# A nanobody against a Biomphalaria poly [ADP-ribose] polymerase

The nanobody covers a surface of Biomphalaria poly [ADP-ribose] polymerase where loops and strands meet short helices, presenting several tyrosines, a lysine and an arginine. Every structure and outcome here is computed, with predictions standing in for laboratory measurements.

Target sequence, possibly a single domain: MDLYNPQGHQNEQNLFHGTSPQPIPQINETGFNRSYCGVNGTVYGKGVYFAVNASYSEKYAVPDEQGNKYMYRVKALTGEFIETNQETKYLPKKTGSNRPYDSGGNSNRGIYVIFHDAQVYPEYLITF

Starting nanobody: EVQLVESGGGLVQAGGSLRLSCVASGITIKGLFMAWYRQPPGNERDWVATIDDDDLTYADSVKGRFTVSRDNAKNTLYLQMNSLEPEDTATYYCWDVFLDIWGQGTLVTVSS

Structure prediction before any mutation:
């Protein structure tokens, strides 16, 4: 991936993922893997969804029994990005290549979909 | 715990209407990115409609016949289905995109 993305000047981004408390132990242990992503959901592709803006992700932070909310800040290898939509199941291949784009989503809404486990590192778990 | 519970499915004649409800608990759905999907018998789940804040999008097969709405006071997402056809027969699911949480589904059967 990285060897074949010389045009991908922004290889890493800080992204956010608000979450309910239940998946936190699994995410801390094994990261955001493909079994975590929606089995059947594909609004911008079959992957794990992240937001550029923490305020967007905050809406998804579900409080635990003590009222604590949780949000991951991750480093994501977004590479070459392509706009995707509700009909996108898999990232398309780059023009003239066998390699798919590296990430998808909706740039105007600040939404990224990441399709490979190794692309995302949960760097911080923020409690608020 | 976050839960989504769909209801309102049933048997209806072609040309008829149904309104499905998706009641959420454990999370406030106002402004959230949510979707309706359907799974026809023996097939994969197909996208039906999406709502992100006030932005609505629909699959071509349902445009003009189905309408998504959100009642924030009741914490409920709706799918109004009009002019139903036998091809609309499926189990309908609501989905919270970012949390990747699905309801258990509600069966809609459209008879000719």
């Amino acid at each position: 991936m990285d060897l074949y993305n010389p045009q991908g000047h922004q290889n890493e981004q800080n992204l956010f993922h608000g979450t309910s408390p239940q998946p936190i132990p699994q995410i801390n242990e094994t990261g955001f893997n493909r079994s975590y992503c929606g089995v059947n959901g594909t609004v911008y592709g079959k992957g794990v969804y992240f937001a550029v803006n923490a305020s967007y992700s905050e809406k998804y932070a579900v409080p635990d029994e003590q009222g604590n909310k949780y949000m991951y800040r991750v480093k994501a290898l977004t590479g070459e990005f392509i706009e995707t939509n509700q009909e996108t199941k898999y990232l398309p291949k780059k023009t003239g290549s066998n390699r798919p784009y590296d990430s998808g989503g909706n740039s105007n809404r600040g939404i990224y979909v990441i399709f490979h486990d190794a692309q995302v590192y949960p760097e911080y778990l923020i409690t608020f | 715990e976050v839960q989504l519970v769909e209801s309102g499915g049933g048997l209806v004649q072609a040309g008829g209407s149904l309104r499905l409800s998706c009641v959420a608990s454990g999370i406030t759905i106002k402004g959230l990115f949510m979707a309706w999907y359907r799974q026809p018998p023996g097939n994969e789940r197909d996208w039906v409609a999406t709502i992100d804040d006030d932005d609505l999008t629909y699959a071509d097969s349902v445009k003009g016949r189905f309408t998504v709405s959100r009642d924030n006071a009741k914490n409920t997402l709706y799918l109004q289905m009009n002019s139903l056809e036998p091809e609309d027969t499926a189990t309908y699911y609501c989905w919270d995109v970012f949390l990747d949480i699905w309801g258990q589904g509600t069966l809609v059967t459209v008879s000719s």

Numbering runs sequentially along each chain and follows no antibody scheme. All mutations are in the binder. Each step is made from, and compared with, the current lead, which is the best design so far.

## CDR3 and CDR2

What does Val97Met do in CDR3? It is predicted to weaken binding and is dropped. Valine packs against the target's Val43 and Tyr49, whereas the methionine variant cannot be placed reliably. The site may suit a compact side chain better than a long one.

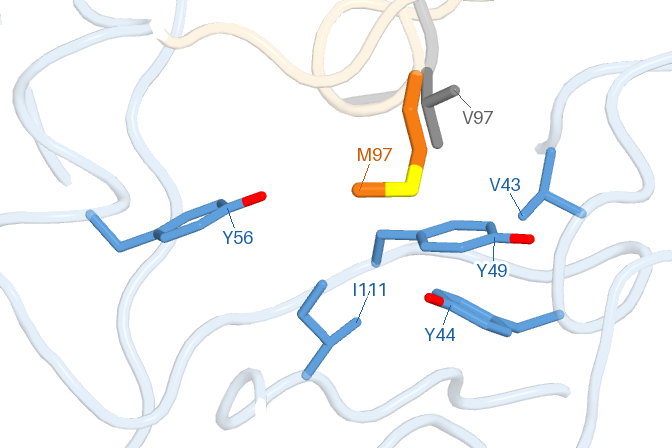
Val97Met near the target's Val43 and Tyr49, with the old side chain gray, the new one orange and target residues blue. Dashes in these pictures mark polar contacts in a single prediction; a bond that most other predictions lack is treated as absent in the text.

How does Asp52Leu fare in CDR2? It is predicted to be neutral, so the lead stands. Aspartate hydrogen-bonds to the target's Tyr56 and forms a salt bridge with Arg109; leucine simply packs against both. That packing, with new CDR1 backbone hydrogen bonds to Tyr56, may offset the lost polar contacts.

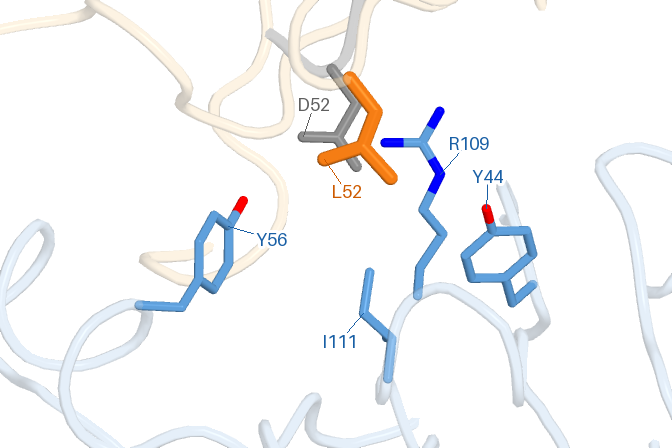
Asp52Leu beside the target's Tyr56 and Arg109.

What follows from Phe98Gly+Leu99Ile in CDR3? The modelled interface deteriorates sharply, and the pair is discarded. Phe98 sits among the target's Tyr49, Phe50, Tyr56, Tyr60 and Ile111, while Leu99 touches Thr19 and Tyr60. The variant has no dependable pose. Emptying that aromatic pocket is a plausible cause, though the mutations are not separated.

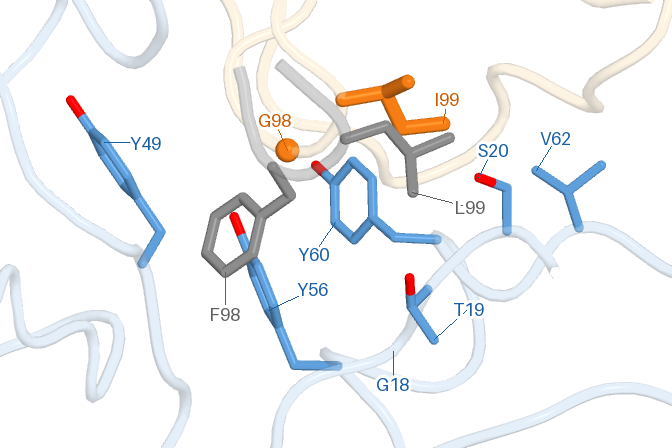
Phe98Gly+Leu99Ile with the target's Thr19, Tyr49, Tyr56 and Tyr60.

## CDR1 and neighboring CDR3

How does Leu32Tyr affect CDR1? The variant ranks worse and is set aside. Leucine rests on the target's Lys59 and Tyr60, but with tyrosine the binding geometry becomes uncertain. A larger, rigid ring may fit poorly against this helix.

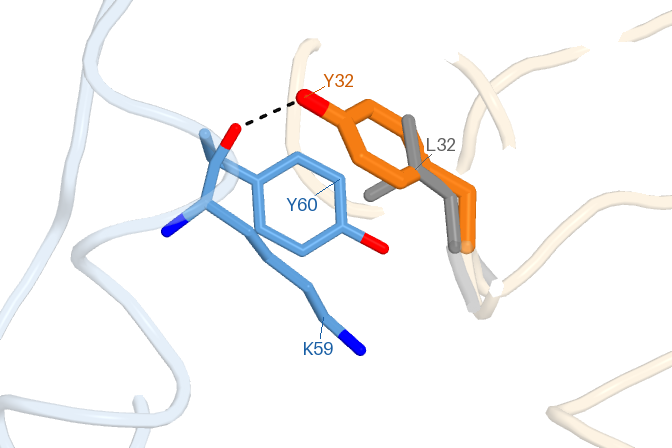
Leu32Tyr next to the target's Lys59 and Tyr60.

What about Leu32Gln? This variant is predicted to bind more weakly, so leucine stays. Again no trustworthy pose emerges to replace the packing on the target's Lys59 and Tyr60. Both substitutions add polarity and change shape, suggesting a preference for a modest hydrophobic side chain.

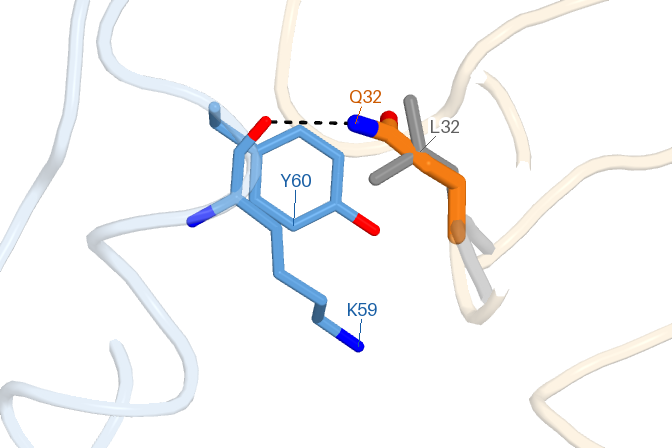
Leu32Gln next to the target's Lys59 and Tyr60.

What is the effect of Ile27Thr in CDR1? The ranking hardly moves, and the lead is unchanged. Isoleucine packs against the target's Val62, which the smaller threonine only grazes. That hydrophobic contact appears to contribute little.

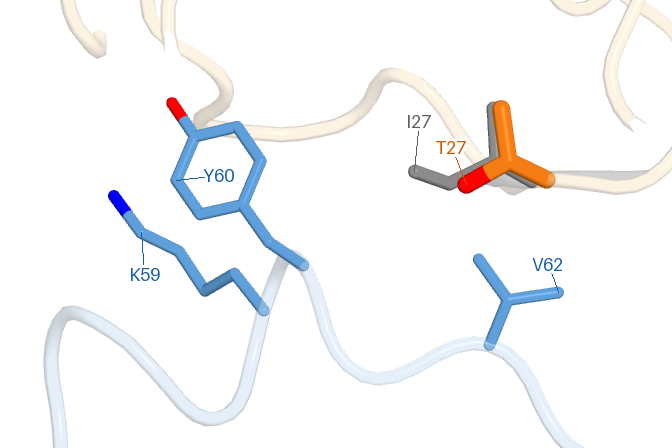
Ile27Thr near the target's Val62.

What happens with Val97His+Phe98Val in CDR3? The pair is predicted to be strongly deleterious and is rejected. The original residues span the target's Val43, Tyr49 and the adjoining pocket; the variant finds no convincing placement. A polar ring at 97, a short side chain at 98, or both could be responsible.

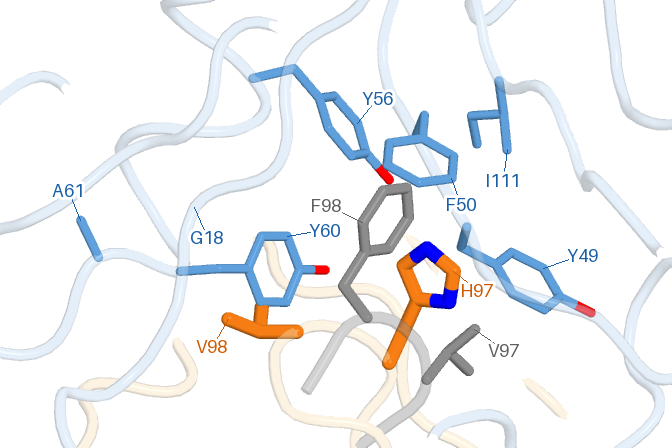
Val97His+Phe98Val laid onto the earlier design's pose, near the target's Tyr49, Phe50, Tyr56 and Tyr60.

How does Gly31Glu perform in CDR1? Predicted binding is essentially unchanged, and glycine is retained. Either residue makes a backbone hydrogen bond with the target's Lys59. Glutamate gains no salt bridge with that lysine, so its charge seems to go unused.

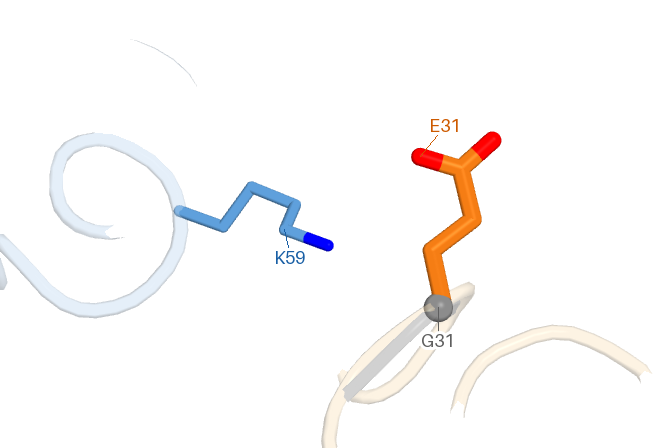
Gly31Glu beside the target's Lys59.

What comes of Phe33Leu+Phe98Met, in CDR1 and CDR3? The modelled interface improves, and this becomes the current lead. Leu33 keeps the backbone hydrogen bond with the target's Tyr60 but gives up packing on Val43, Tyr44 and Ile111. Met98 still touches Tyr49, Phe50, Tyr56 and Tyr60. Flexible methionine may settle more easily among these rings, but neither mutation can be credited alone.

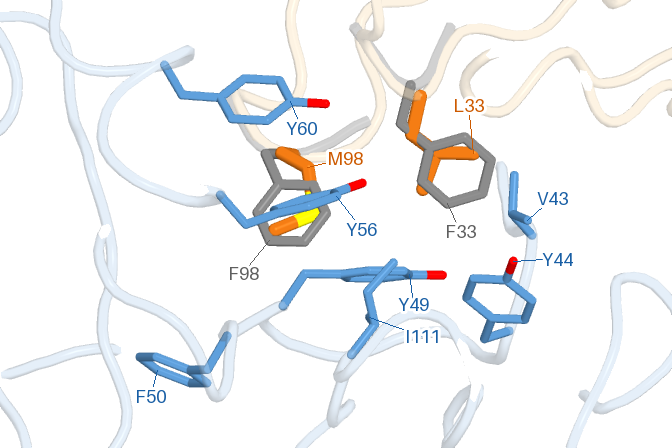
Phe33Leu+Phe98Met among the target's Val43, Tyr44, Tyr49, Tyr56 and Tyr60.

## Around the aromatic pocket

What does Gly26Arg+Asp52Glu do, in CDR1 and CDR2? It is predicted to strengthen binding, and both mutations are carried forward. Position 26 only brushes the target's Val62, before and after. Glu52 preserves the salt bridge with Arg109 and both packs against and hydrogen-bonds to Tyr56, which aspartate does not do in the preceding lead. Longer reach may help, although its effect is not isolated.

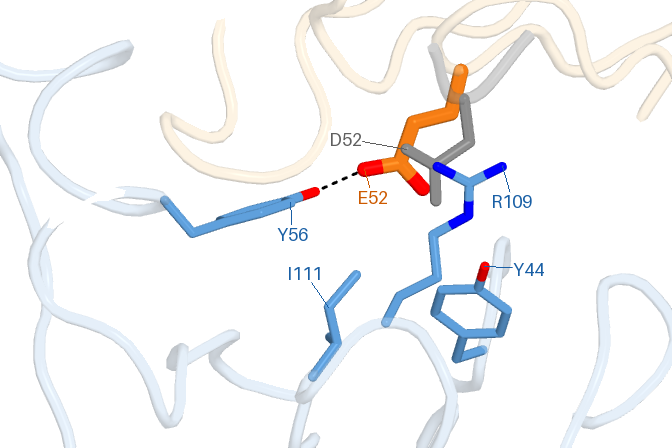
Asp52Glu with the target's Tyr56 and Arg109.

How does Trp95His fare in CDR3? It ranks better and joins the lead. Tryptophan lies against the target's loop around Gly41, while histidine makes only slight contact with Thr42. The binder's Tyr37 gains packing on Thr42, and its Gly31 regains a backbone hydrogen bond with Lys59. Removing bulk may let the surfaces seat more comfortably.

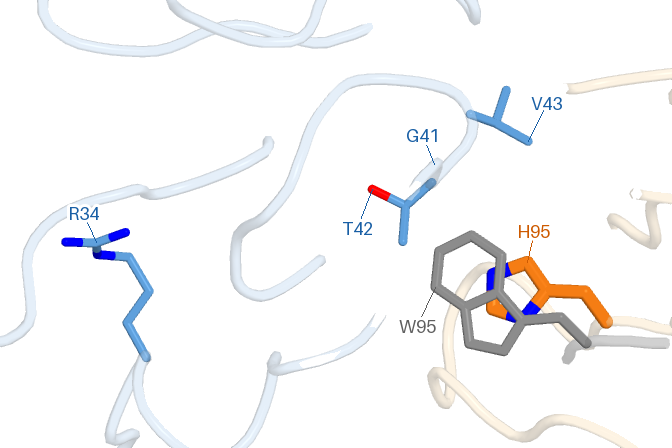
Trp95His near the target's Gly41, Thr42 and Val43.

What is the result of Thr57Glu in CDR2? The mutation is predicted to be beneficial and is kept. Threonine has no consistent target contact, and glutamate scarcely reaches the target's Gln86. The binder's Leu33 gains packing on Arg109, but these small shifts do not clearly explain the gain.

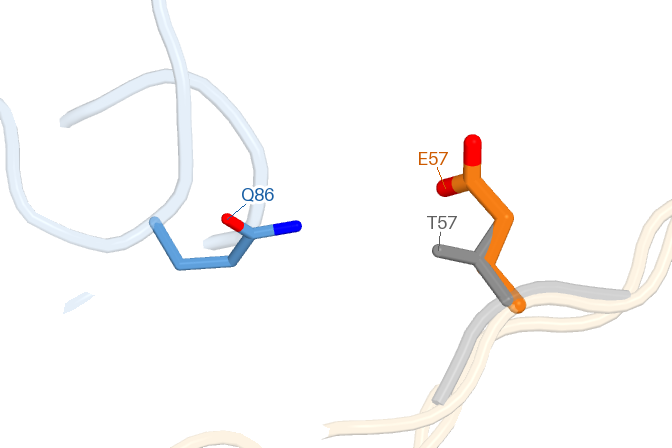
Thr57Glu near the target's Gln86.

## Paired changes across the CDRs

What does Leu33Tyr+Met98Thr bring? The variant ranks far worse and is abandoned. In the lead, Leu33 contacts the target's Tyr60 and Arg109, and Met98 fills the pocket, here reaching Ile111 too. The variant's pose is unresolved. Short, polar threonine may underfill the pocket, but tyrosine could also contribute.

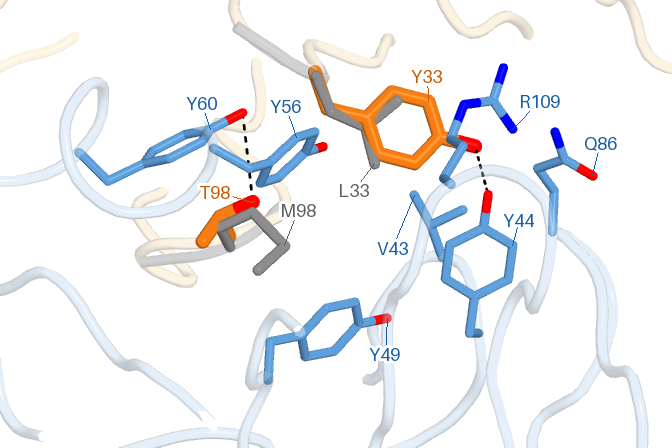
Leu33Tyr+Met98Thr with the target's Tyr49, Tyr56, Tyr60 and Arg109.

And Leu33Thr+Met98Trp? This design is predicted to bind much more weakly, so the lead holds. Thr33 exchanges packing on the target's Arg109 for Val43 and hydrogen-bonds to Tyr56. Trp98 extends to His17, Ala51 and Ser57 and hydrogen-bonds to the Gly18 backbone.

Meanwhile, the binder's framework loses contacts: Tyr37 with the target's Val43, Glu44 with Lys89, and Arg45 with Asn40. The large ring may displace the nanobody, though Thr33 cannot be excluded. More local contacts need not mean a better interface.

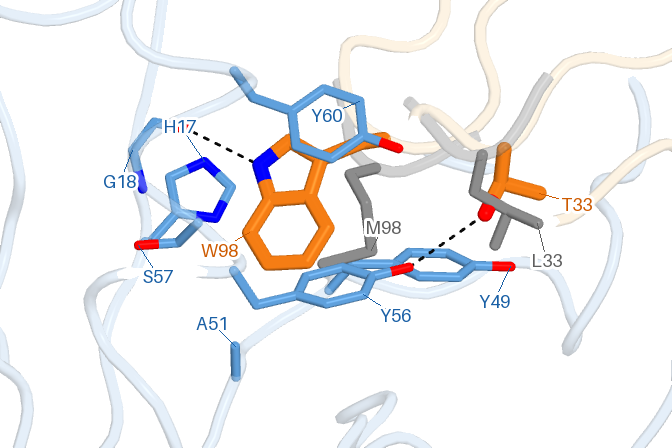
Leu33Thr+Met98Trp with the target's His17, Gly18, Tyr49, Tyr56 and Tyr60.

Where does Leu33Phe+Asp55Glu leave the design? It ranks about level with the lead and is not adopted. Phe33 restores packing on the target's Val43, Tyr44 and Ile111, while either acid at CDR2 position 55 pairs with Arg109. The binder's Glu44 loses its salt bridge with Lys89. Position 33 seems to accept leucine or phenylalanine, unless opposing effects cancel.

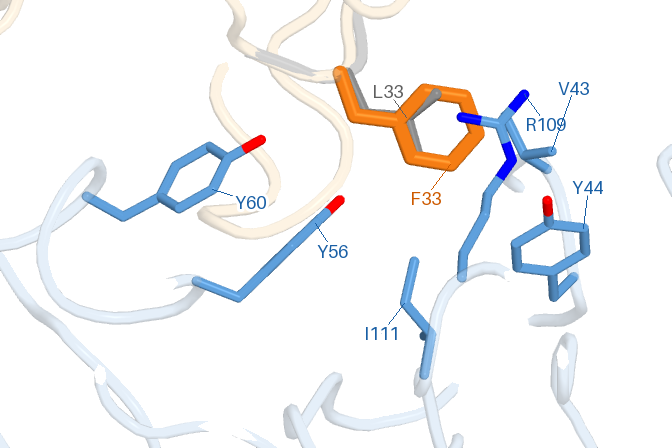
Leu33Phe among the target's Val43, Tyr44, Arg109 and Ile111.

## Facing the target's Gly38–Val43 loop

What does Ala35Ser change in CDR1? It is predicted to be neutral, and alanine remains. Both residues lie at the fringe of contact with the target's Val43, and the added hydroxyl finds no partner on the target.

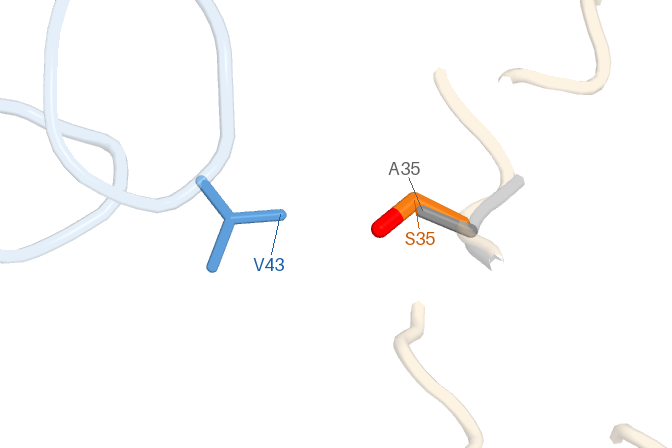
Ala35Ser near the target's Val43.

How does His95Asn affect CDR3? The variant is predicted to bind more tightly and takes over as the current lead. Histidine packs on the target's Thr42 in the preceding lead, whereas asparagine hydrogen-bonds to it. The binder's Asp100 also gains hydrogen bonds to the Val39 and Asn40 backbone, though its Arg45 loses contact with Asn40. A small amide seems to complement this loop's polar groups.

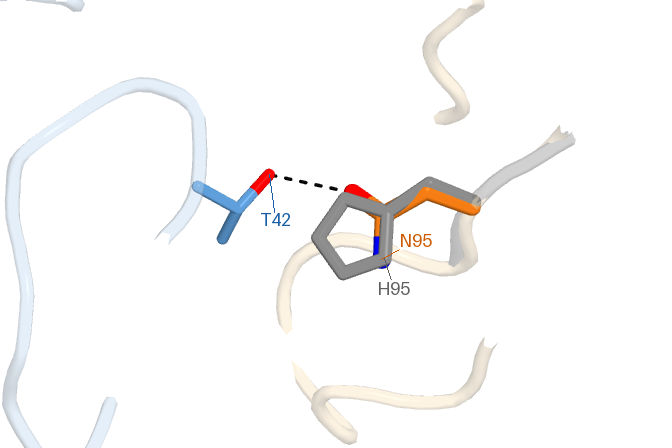
His95Asn beside the target's Thr42.

What happens with Asn95Phe? The modelled interface deteriorates, so asparagine stays. Phenylalanine packs on the target's Thr42 but cannot hydrogen-bond through its side chain. The binder's Asp100 loses its bonds to the loop, although Tyr37 gains others. Taken together, the variants at 95 suggest that small and polar suits this position better than bulky and aromatic.

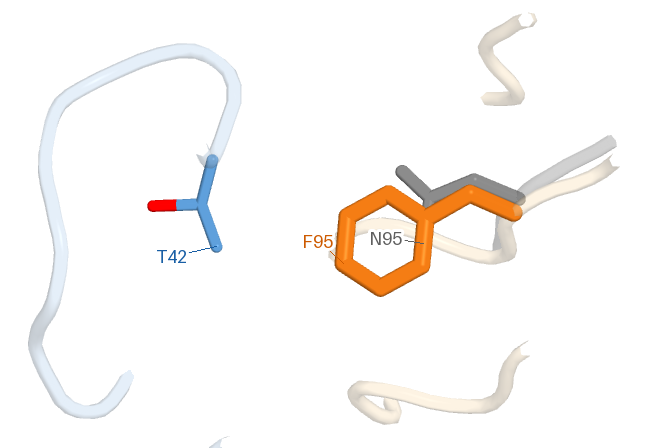
Asn95Phe beside the target's Thr42.

## What this target wants from a binder

The best design overall carries Gly26Arg+Phe33Leu+Asp52Glu+Thr57Glu+Trp95Asn+Phe98Met. It ranks far better than the start, and its interface is predicted with confidence.

Final nanobody: EVQLVESGGGLVQAGGSLRLSCVASRITIKGLLMAWYRQPPGNERDWVATIEDDDLEYADSVKGRFTVSRDNAKNTLYLQMNSLEPEDTATYYCNDVMLDIWGQGTLVTVSS

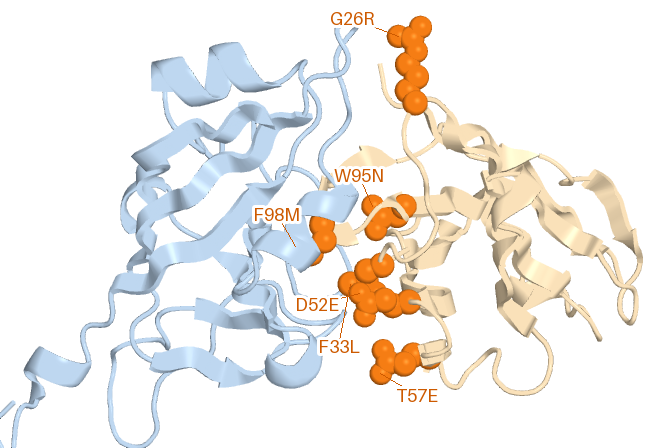
The final complex, with the target pale blue, the binder pale orange and side chains that differ from the start shown as orange spheres.

The predictions favor a medium-sized hydrophobic residue at binder position 98, methionine in the best design, filling the target's pocket of Tyr49, Phe50, Tyr56, Tyr60 and Ile111. Around it they favor compact Val97 against the target's Val43 and Tyr49, and Leu32 against Lys59 and Tyr60. Position 33 supplies a backbone hydrogen bond to Tyr60 and appears to accept leucine or phenylalanine.

Along the target's loop, they favor a small hydrogen-bonding residue at 95 facing Thr42, supported by the binder's Tyr37 and Asp100. Acids at 52 and 55 pair with the target's Arg109, although leucine is tolerated at 52. Glu57 is favored for unclear reasons, while positions 27, 31 and 35 are indifferent to the substitutions tried.

The predictions argue against tyrosine or glutamine at 32, methionine at 97 and large aromatics at 95. They also discourage glycine, valine, threonine or tryptophan at 98: each appears only alongside another mutation, but every such design ranks far worse.